Engineer: The target is the Cupin type-2 domain-containing protein from Jeongeupia sp. HS-3.

Target sequence: MPHLKLLIALTAFSLSTTVVSAPQVSRKELLAVDIHPQGQVGRVTIQEITLSPSLRAPPHSHPCPVVGTVTRGKIVYQIDGQPAQTLTTGSAFYEPANTRITRFDNADSVDSTFQAFYLCKNQDELVCPHAEGQRIKR

Starting minibinder: QKSDGYSPEDIVDLFISVFQQNPDADEEKVTKNILKALEKANKEYNDPTIAALIKAFKKLYKALKKKKQ

Folding the sequences together gives this model.
Amino acid sequence: MPHLKLLIALTAFSLSTTVVSAPQVSRKELLAVDIHPQGQVGRVTIQEITLSPSLRAPPHSHPCPVVGTVTRGKIVYQIDGQPAQTLTTGSAFYEPANTRITRFDNADSVDSTFQAFYLCKNQDELVCPHAEGQRIKR
Amino acid sequence: QKSDGYSPEDIVDLFISVFQQNPDADEEKVTKNILKALEKANKEYNDPTIAALIKAFKKLYKALKKKKQ
């Protein structure tokens, strides 16, 4: 009598994709509201943003002016065509609307955190990614 | 939610409440810094809403300095 062949069912290797947790850029929205009086600015969004160590933000712009402060760590900040600046805890920054930001990098060995106030007319779109080499017209 | 929108003072009040949840934050220093950034922005935009925010944050800054005395 031939031997019974045991067909071992394929072990379904469950790929438990543990979703890797936090993105390298963490954004916590603290506020998004309409504000009065309304001039050119009528909507304010405030985000607390954390950059992992050595993270370099891709080139971008904002449709709104942005003001903010660094609350932890160290950031290298550069507007296209201008010298880079080092922002440390307590530094303030201003990003003009529709202006290419070429660097916004965590230059620290720890998380860097900053608060950004997006001073918009009436929109919730906060960031415009740029293709490499794209220029904002003067 | 406020359907009529927020005043600059309401923005400052929310800023304070959020800020108090961060034990590493120096509230006076950050308020001073956000004022500097708002003033830089408003030199360019000359916007009455930004001016009202500056005025509201100046009141907060003065109160924070007085508290330390």

Analyst: All the structures and outcomes here are computed predictions, with no binding measurements behind them.

Engineer: The first mutant is Ala37Phe, in the binder's second helix, where the alanine rests on the target's Val67. What happens?

Analyst: A large predicted loss. The binder no longer has a reliable placement, so its contacts can't be read. Probably this helix lies too close to the target's strands to accommodate a ring. The starting design stays.

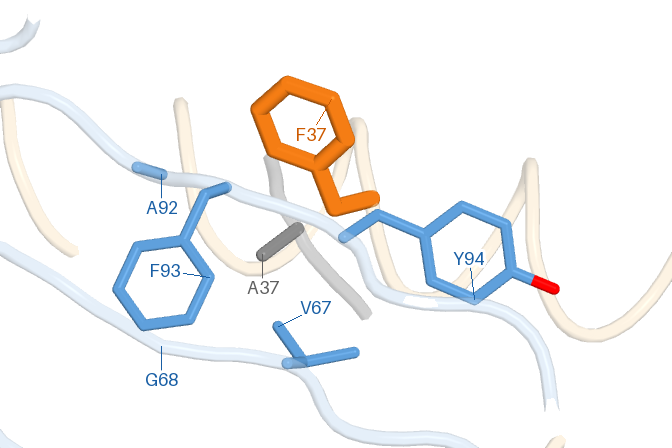
Ala37Phe near the target's Val67, Ala92 and Tyr94, with the old side chain gray, the new one orange and target residues blue. Dashes in these pictures mark polar contacts in a single prediction; the text follows the consensus of the predictions, so the two can differ.

Engineer: What about Ile50Thr? This isoleucine in the third helix sits against the target's Val41 and Leu119.

Analyst: The modelled interface deteriorates, and again the docking is uncertain. A smaller, polar threonine is presumably a poor partner for those hydrophobic side chains.

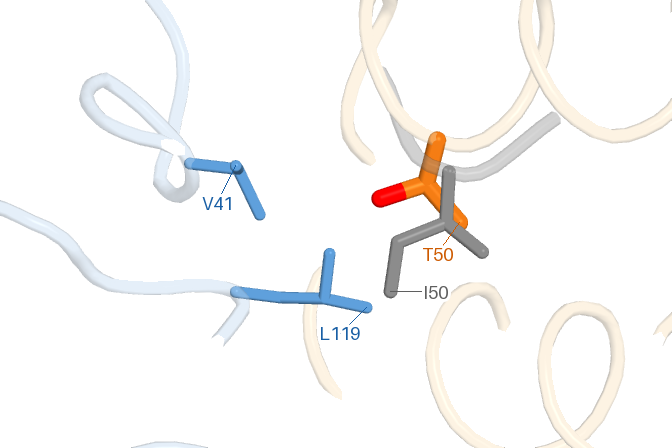
Ile50Thr with the target's Val41 and Leu119.

Engineer: Next is Lys40Gln, on the second helix, where the lysine lies against the target's Tyr94.

Analyst: That gives a predicted gain and becomes the best design so far. Glutamine keeps the Tyr94 contact. Further away, the binder's Pro48 meets the target's Gln38, and the binder's Thr49 shifts a hydrogen bond from the target's Pro37 backbone to that of Gln38. A neutral side chain may suit this spot better, though the contacts don't show why.

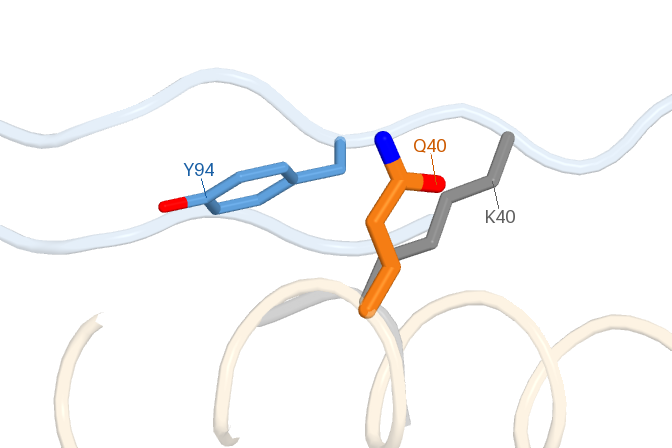
Lys40Gln beside the target's Tyr94.

Engineer: On that design, take Asn22His/Tyr45Met. Asn22, in a loop, grazes the target's Glu48. Tyr45, in the second helix, contacts the target's Pro65 and Tyr94 and hydrogen-bonds to its Ala97 backbone.

Analyst: The pair brings a predicted loss. His22 forms a hydrogen bond with Glu48, but Met45 retains only Pro65. Giving up the tyrosine's ring and hydroxyl could be the cost here, although this mutant can't separate the mutations.

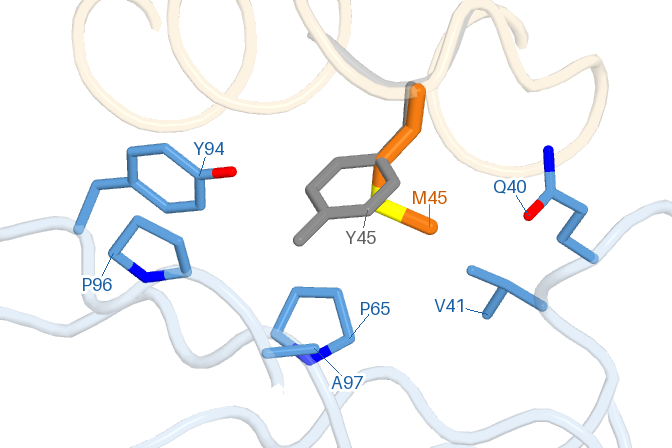
Tyr45Met near the target's Pro65, Tyr94 and Ala97.

Engineer: And Asp4Lys/Ala41Val? Asp4, in the opening loop, makes a backbone hydrogen bond to the target's His36. Ala41, in the second helix, touches the target's Tyr94.

Analyst: The modelled interface deteriorates sharply. Lys4 leans on His36 without the hydrogen bond. The new valine reaches the target's Pro65 and Val67 as well as Tyr94, while the binder's Tyr45 loses Tyr94 and its bond to Ala97. The valine may be crowding that tyrosine, but the lysine could contribute too.

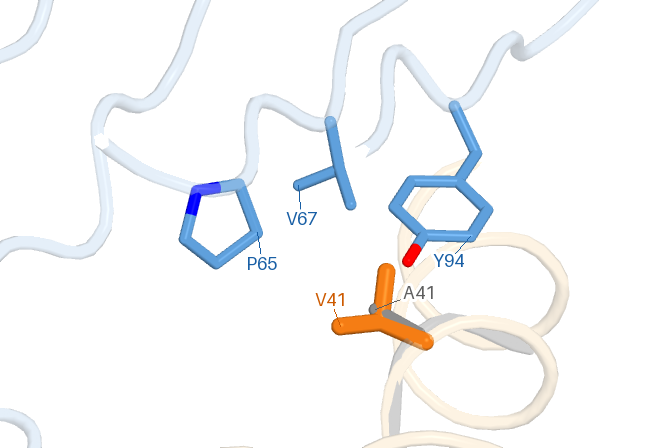
Ala41Val among the target's Pro65, Val67 and Tyr94.

Engineer: Now Tyr6Met/Asn22His. Tyr6, in the opening loop, lies on the target's Val33 and pairs backbone to backbone with its Asp34 and His36. Asn22 again just brushes the target's Glu48.

Analyst: A predicted loss. Met6 holds Val33 and Asp34 and adds the target's Leu31, but the His36 pairing goes. His22 bonds to Glu48 and touches the target's Thr71. The aromatic ring may help seat the opening loop, yet histidine is common to both of these losing pairs and can't be cleared.

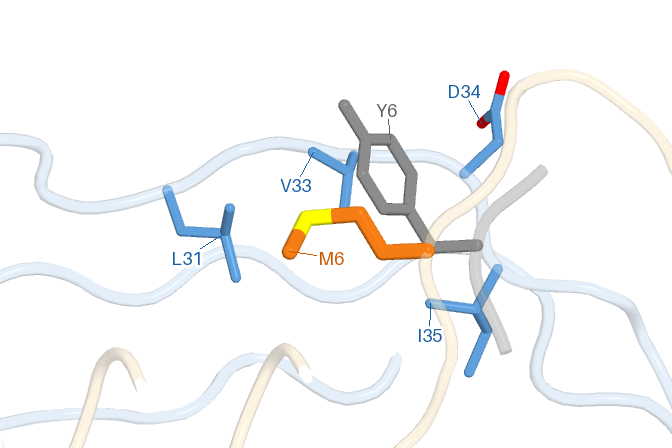
Tyr6Met along the target's Leu31, Val33, Asp34 and Ile35.

Engineer: How does Ala41Ser/Thr49Ile fare? Ala41 touches the target's Tyr94. Thr49, in the third helix, contacts the target's Ile35 and Val41 and hydrogen-bonds to the backbone of its Gln38, Gly39 and Val41.

Analyst: The modelled interface deteriorates, and the binder shifts position. Ser41 still meets Tyr94. Ile49 rests on the target's Gln40 and Val41 without hydrogen bonds, and the binder's Tyr6 loses its backbone pairing. Isoleucine may be too bulky for this loop, though the serine's share is unknown.

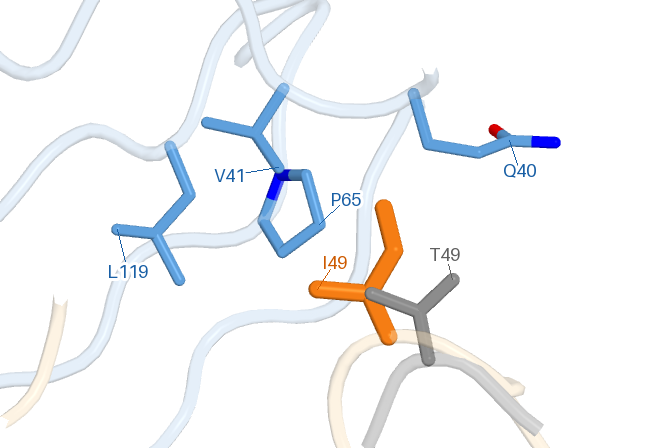
Thr49Ile near the target's Gln40 and Val41, with the old binder laid onto the new pose.

Engineer: Consider Asn33Asp/Asp47Glu. Asn33, in the second helix, hydrogen-bonds to the target's Thr69 and Gly90 backbone. Asp47, in the loop after that helix, contacts the target's Gly39 and bonds to the backbone of its Gln40 and Val41.

Analyst: The predicted loss is large, with no dependable bound arrangement. Aspartate lacks the amide that can donate a hydrogen bond to a backbone carbonyl, and glutamate may overshoot the target's loop. Either could be responsible.

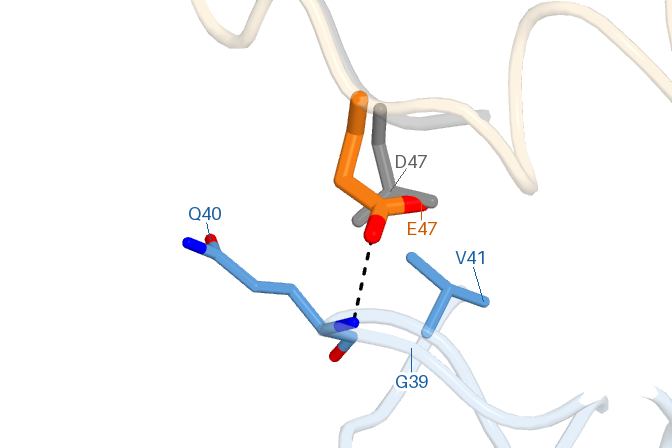
Asp47Glu beside the target's Gly39, Gln40 and Val41.

Engineer: What does Tyr45Met do alone? The tyrosine still has the target's Pro65, Tyr94 and Ala97 as partners.

Analyst: By itself it causes a predicted loss. Methionine keeps only Pro65, and the binder's Leu53 and Phe57 come away from the target's Ile35 and Phe117. In this background, the tyrosine seems to help position the binder.

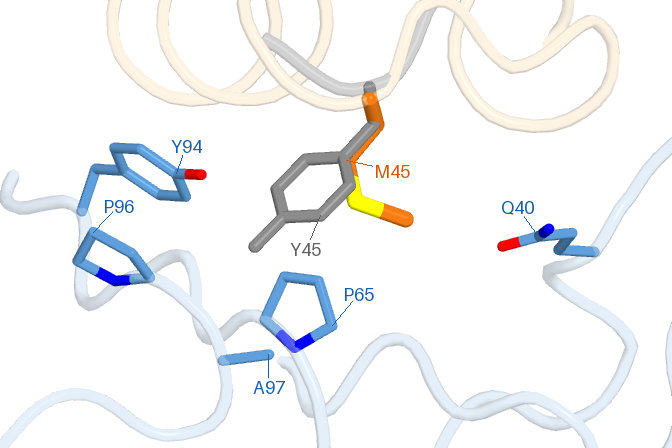
Tyr45Met with the target's Pro65, Tyr94, Pro96 and Ala97.

Engineer: Then comes Ala25Leu/Glu44Asp. Ala25, in the loop before the second helix, has no consistent target contact. Glu44, on that helix, hydrogen-bonds to the target's Tyr94.

Analyst: The modelled interface improves, making this the best design so far. Leu25 reaches the target's Thr71, while Asp44 keeps the hydrogen bond and also sits against Tyr94. Leucine may extend the covered surface and the shorter acid may fit more snugly, but neither is isolated. The binder's Asn33 loses its bond to the target's Thr69, which therefore looks dispensable.

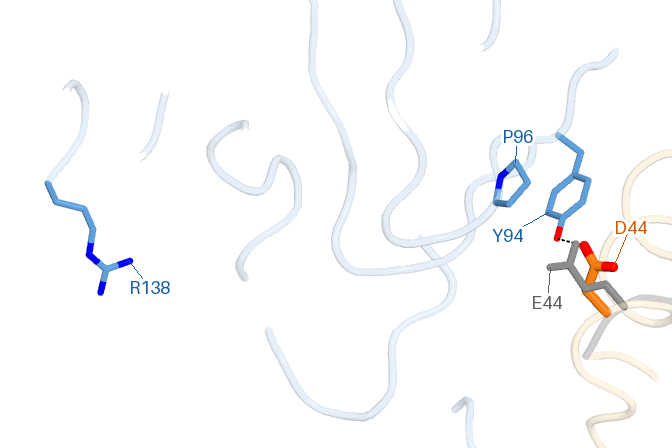
Glu44Asp near the target's Tyr94, Pro96 and Arg138.

Engineer: Building on that, Leu25Gln replaces the leucine lying against the target's Thr71.

Analyst: The result is a predicted loss, even though glutamine keeps the contact and adds a hydrogen bond to Thr71's backbone. That bond may not repay the cost of taking a polar group out of water. Leucine stays.

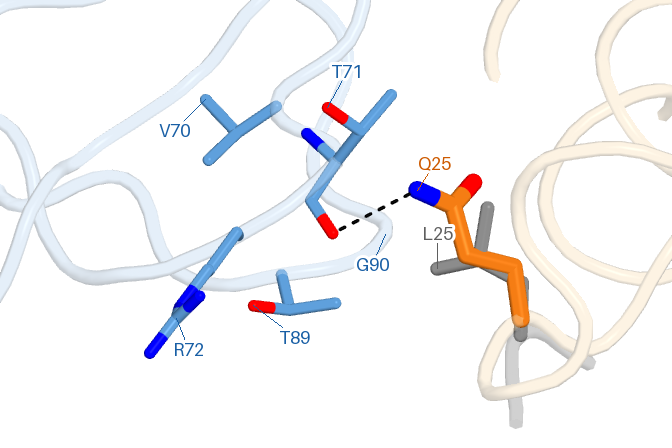
Leu25Gln beside the target's Thr71, Thr89 and Gly90.

Engineer: What about Phe15Val/Ala37Trp? Phe15, in the first helix, meets the target's Phe117, and Ala37 rests on its Val67.

Analyst: The modelled interface deteriorates badly. Val15 still touches Phe117. Trp37 spreads across the target's Val67, Ala92, Phe93 and Tyr94 and bonds to the Ala92 backbone, but the binder's Ile34 and Tyr45 lose the target's Gly68 and Tyr94, respectively. Given the earlier phenylalanine, a big ring probably props the helix away, though shrinking Phe15 may also hurt.

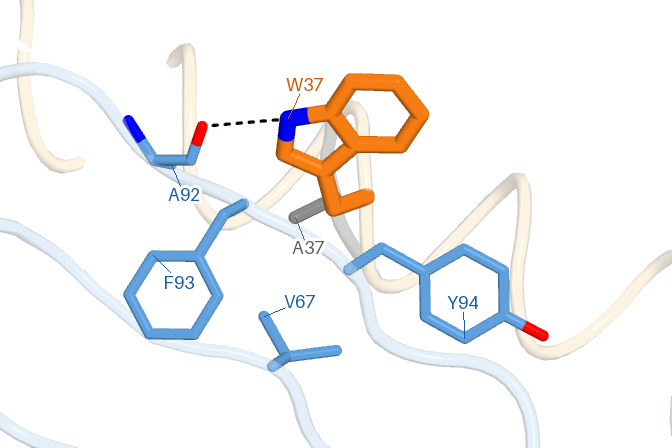
Ala37Trp against the target's Val67, Ala92, Phe93 and Tyr94.

Engineer: Next, Ile34Met/Tyr45Met. Ile34, in the second helix, lies on the target's Gly68 and Thr69. Tyr45 contacts the target's Pro65 and Tyr94 and bonds to its Ala97 backbone.

Analyst: This pair yields a predicted gain and is now the best design so far. Met34 covers the target's Val67, Gly68 and Phe117, a hydrophobic patch that should suit a flexible side chain. Met45 keeps Pro65, and now touches the target's Gln40 and makes a backbone hydrogen bond to it. Tyr45Met was unfavorable alone, so its effect may depend on its surroundings. Met34 can't take sole credit, since Leu25 and Asp44 have also arrived since then.

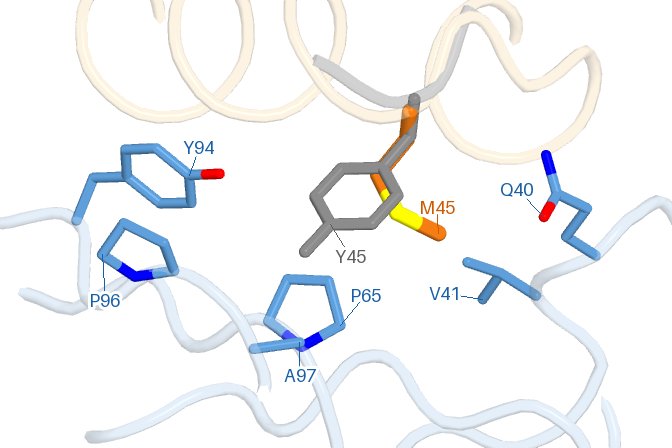
Tyr45Met near the target's Gln40, Pro65 and Tyr94.

Engineer: From there, take Asp4Lys/Thr49Ala. Asp4 has its backbone bond to the target's His36. Thr49 contacts the target's Ile35 and Val41 and bonds to the backbone of its Pro37, Gly39 and Val41.

Analyst: The modelled interface is essentially unchanged, so neither mutation is kept. Lys4 only skims the target's Asp34, and Ala49 keeps just Val41. Unless the mutations offset each other, those hydrogen bonds matter less than they appear to.

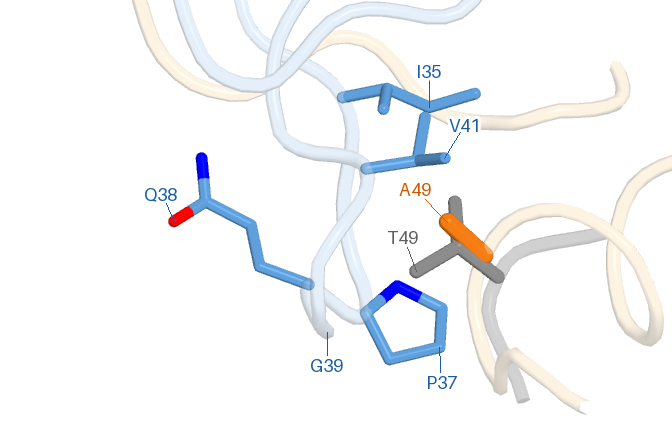
Thr49Ala within the target's loop from Ile35 to Val41.

Engineer: And Gly5Val/Thr31Val? Gly5, in the opening loop, lightly touches the target's Asp34 and His36. Thr31, in the second helix, has no lasting target contact.

Analyst: A large predicted loss. Val5 presses on the target's Ile35 and His36, and Val31 stays clear. The binder's Met45 and Thr49 lose bonds to the target's Gln40 and Pro37, respectively. The opening loop may need glycine's small size or flexibility, but an effect of Val31 on the binder's fold can't be excluded.

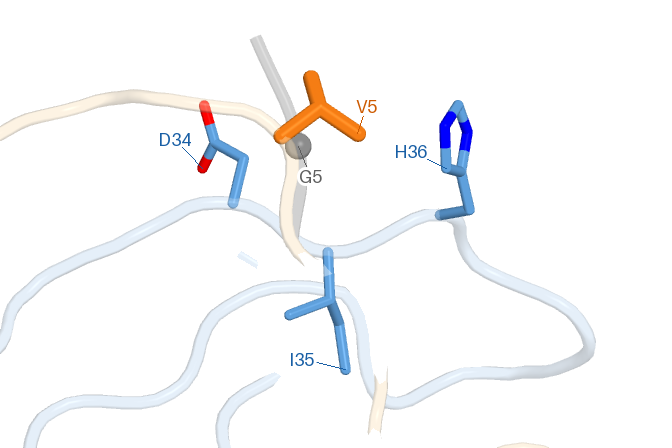
Gly5Val beside the target's Asp34, Ile35 and His36.

Engineer: How about Ala41Val/Thr49Ala? Ala41 touches the target's Tyr94, and Thr49 has the same bonds into the target's loop.

Analyst: There is no clear predicted change, and the best design so far stands. The new valine contacts the target's Pro65 and Tyr94, while Ala49 meets its Gln38 and Val41. Valine may be tolerated now because the binder's position 45 holds a pliable methionine instead of tyrosine, although the accompanying mutation differs too.

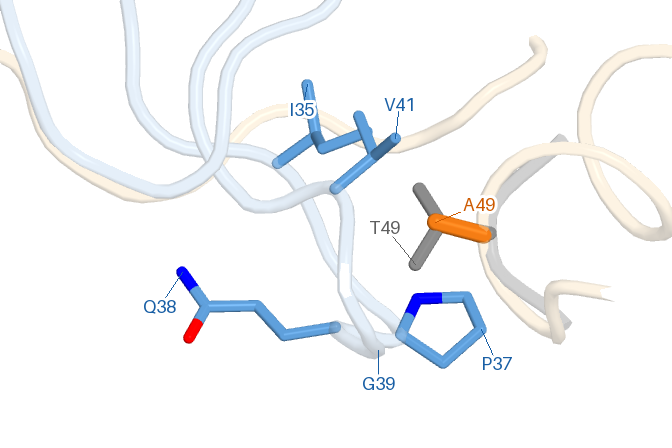
Thr49Ala near the target's Pro37, Gln38 and Val41.

Engineer: Now Asp47Thr/Thr49Asn. Asp47 lies along the target's Gly39, Gln40 and Val41, bonding to the backbone of the latter two. Thr49 bonds to the same loop.

Analyst: The modelled interface deteriorates steeply. Thr47 merely touches the target's Gln40, while Asn49 still bonds to the backbone of its Pro37 and Val41. Since alanine is tolerated at 49, losing the aspartate's bonds is the likelier cause, though asparagine may also be too large.

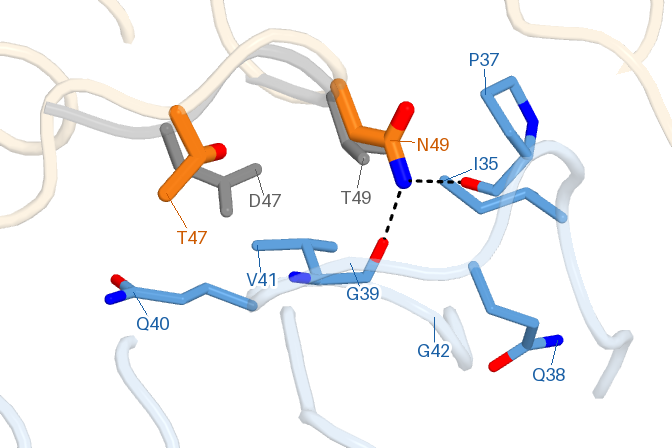
Asp47Thr/Thr49Asn along the target's loop from Ile35 to Gly42.

Engineer: Which design comes out best overall?

Analyst: The one carrying Ala25Leu/Ile34Met/Lys40Gln/Glu44Asp/Tyr45Met. It shows a large predicted gain over the start, and its interface is confidently modelled.

Final sequence: QKSDGYSPEDIVDLFISVFQQNPDLDEEKVTKNMLKALEQANKDMNDPTIAALIKAFKKLYKALKKKKQ

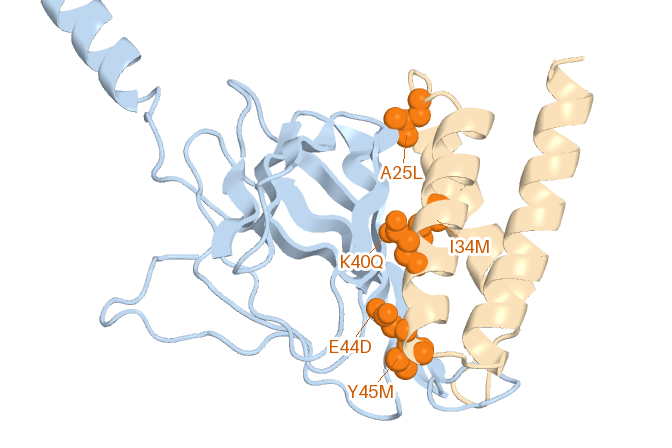
The whole final complex, with the target pale blue, the binder pale orange and side chains that differ from the start as orange spheres.

Engineer: So what does this target want from a binder?

Analyst: The predictions favor hydrophobic cover on its strands: the binder's Phe15 and Met34 against the target's Phe117, Ile50 against Val41 and Leu119, and Leu25 against Thr71. Around the target's Tyr94 they favor the binder's neutral Gln40 and short, acidic Asp44. Met45 suits the target's Pro65 in the final combination, but not in the earlier backgrounds.

They also favor keeping the binder's Asp47 bonded to the target's Gln40 and Val41 backbone, Asn33 bonded to its Gly90, and Tyr6 paired with its Asp34 and His36, next to the binder's Gly5. That evidence comes from paired mutations, so it is less certain.

On the binder, the predictions disfavor aromatic bulk at 37, polar replacements at 25 and 50, and probably anything larger than threonine at 49. Extra contacts or hydrogen bonds are not enough for a predicted gain, especially when they cost neighboring residues their fit.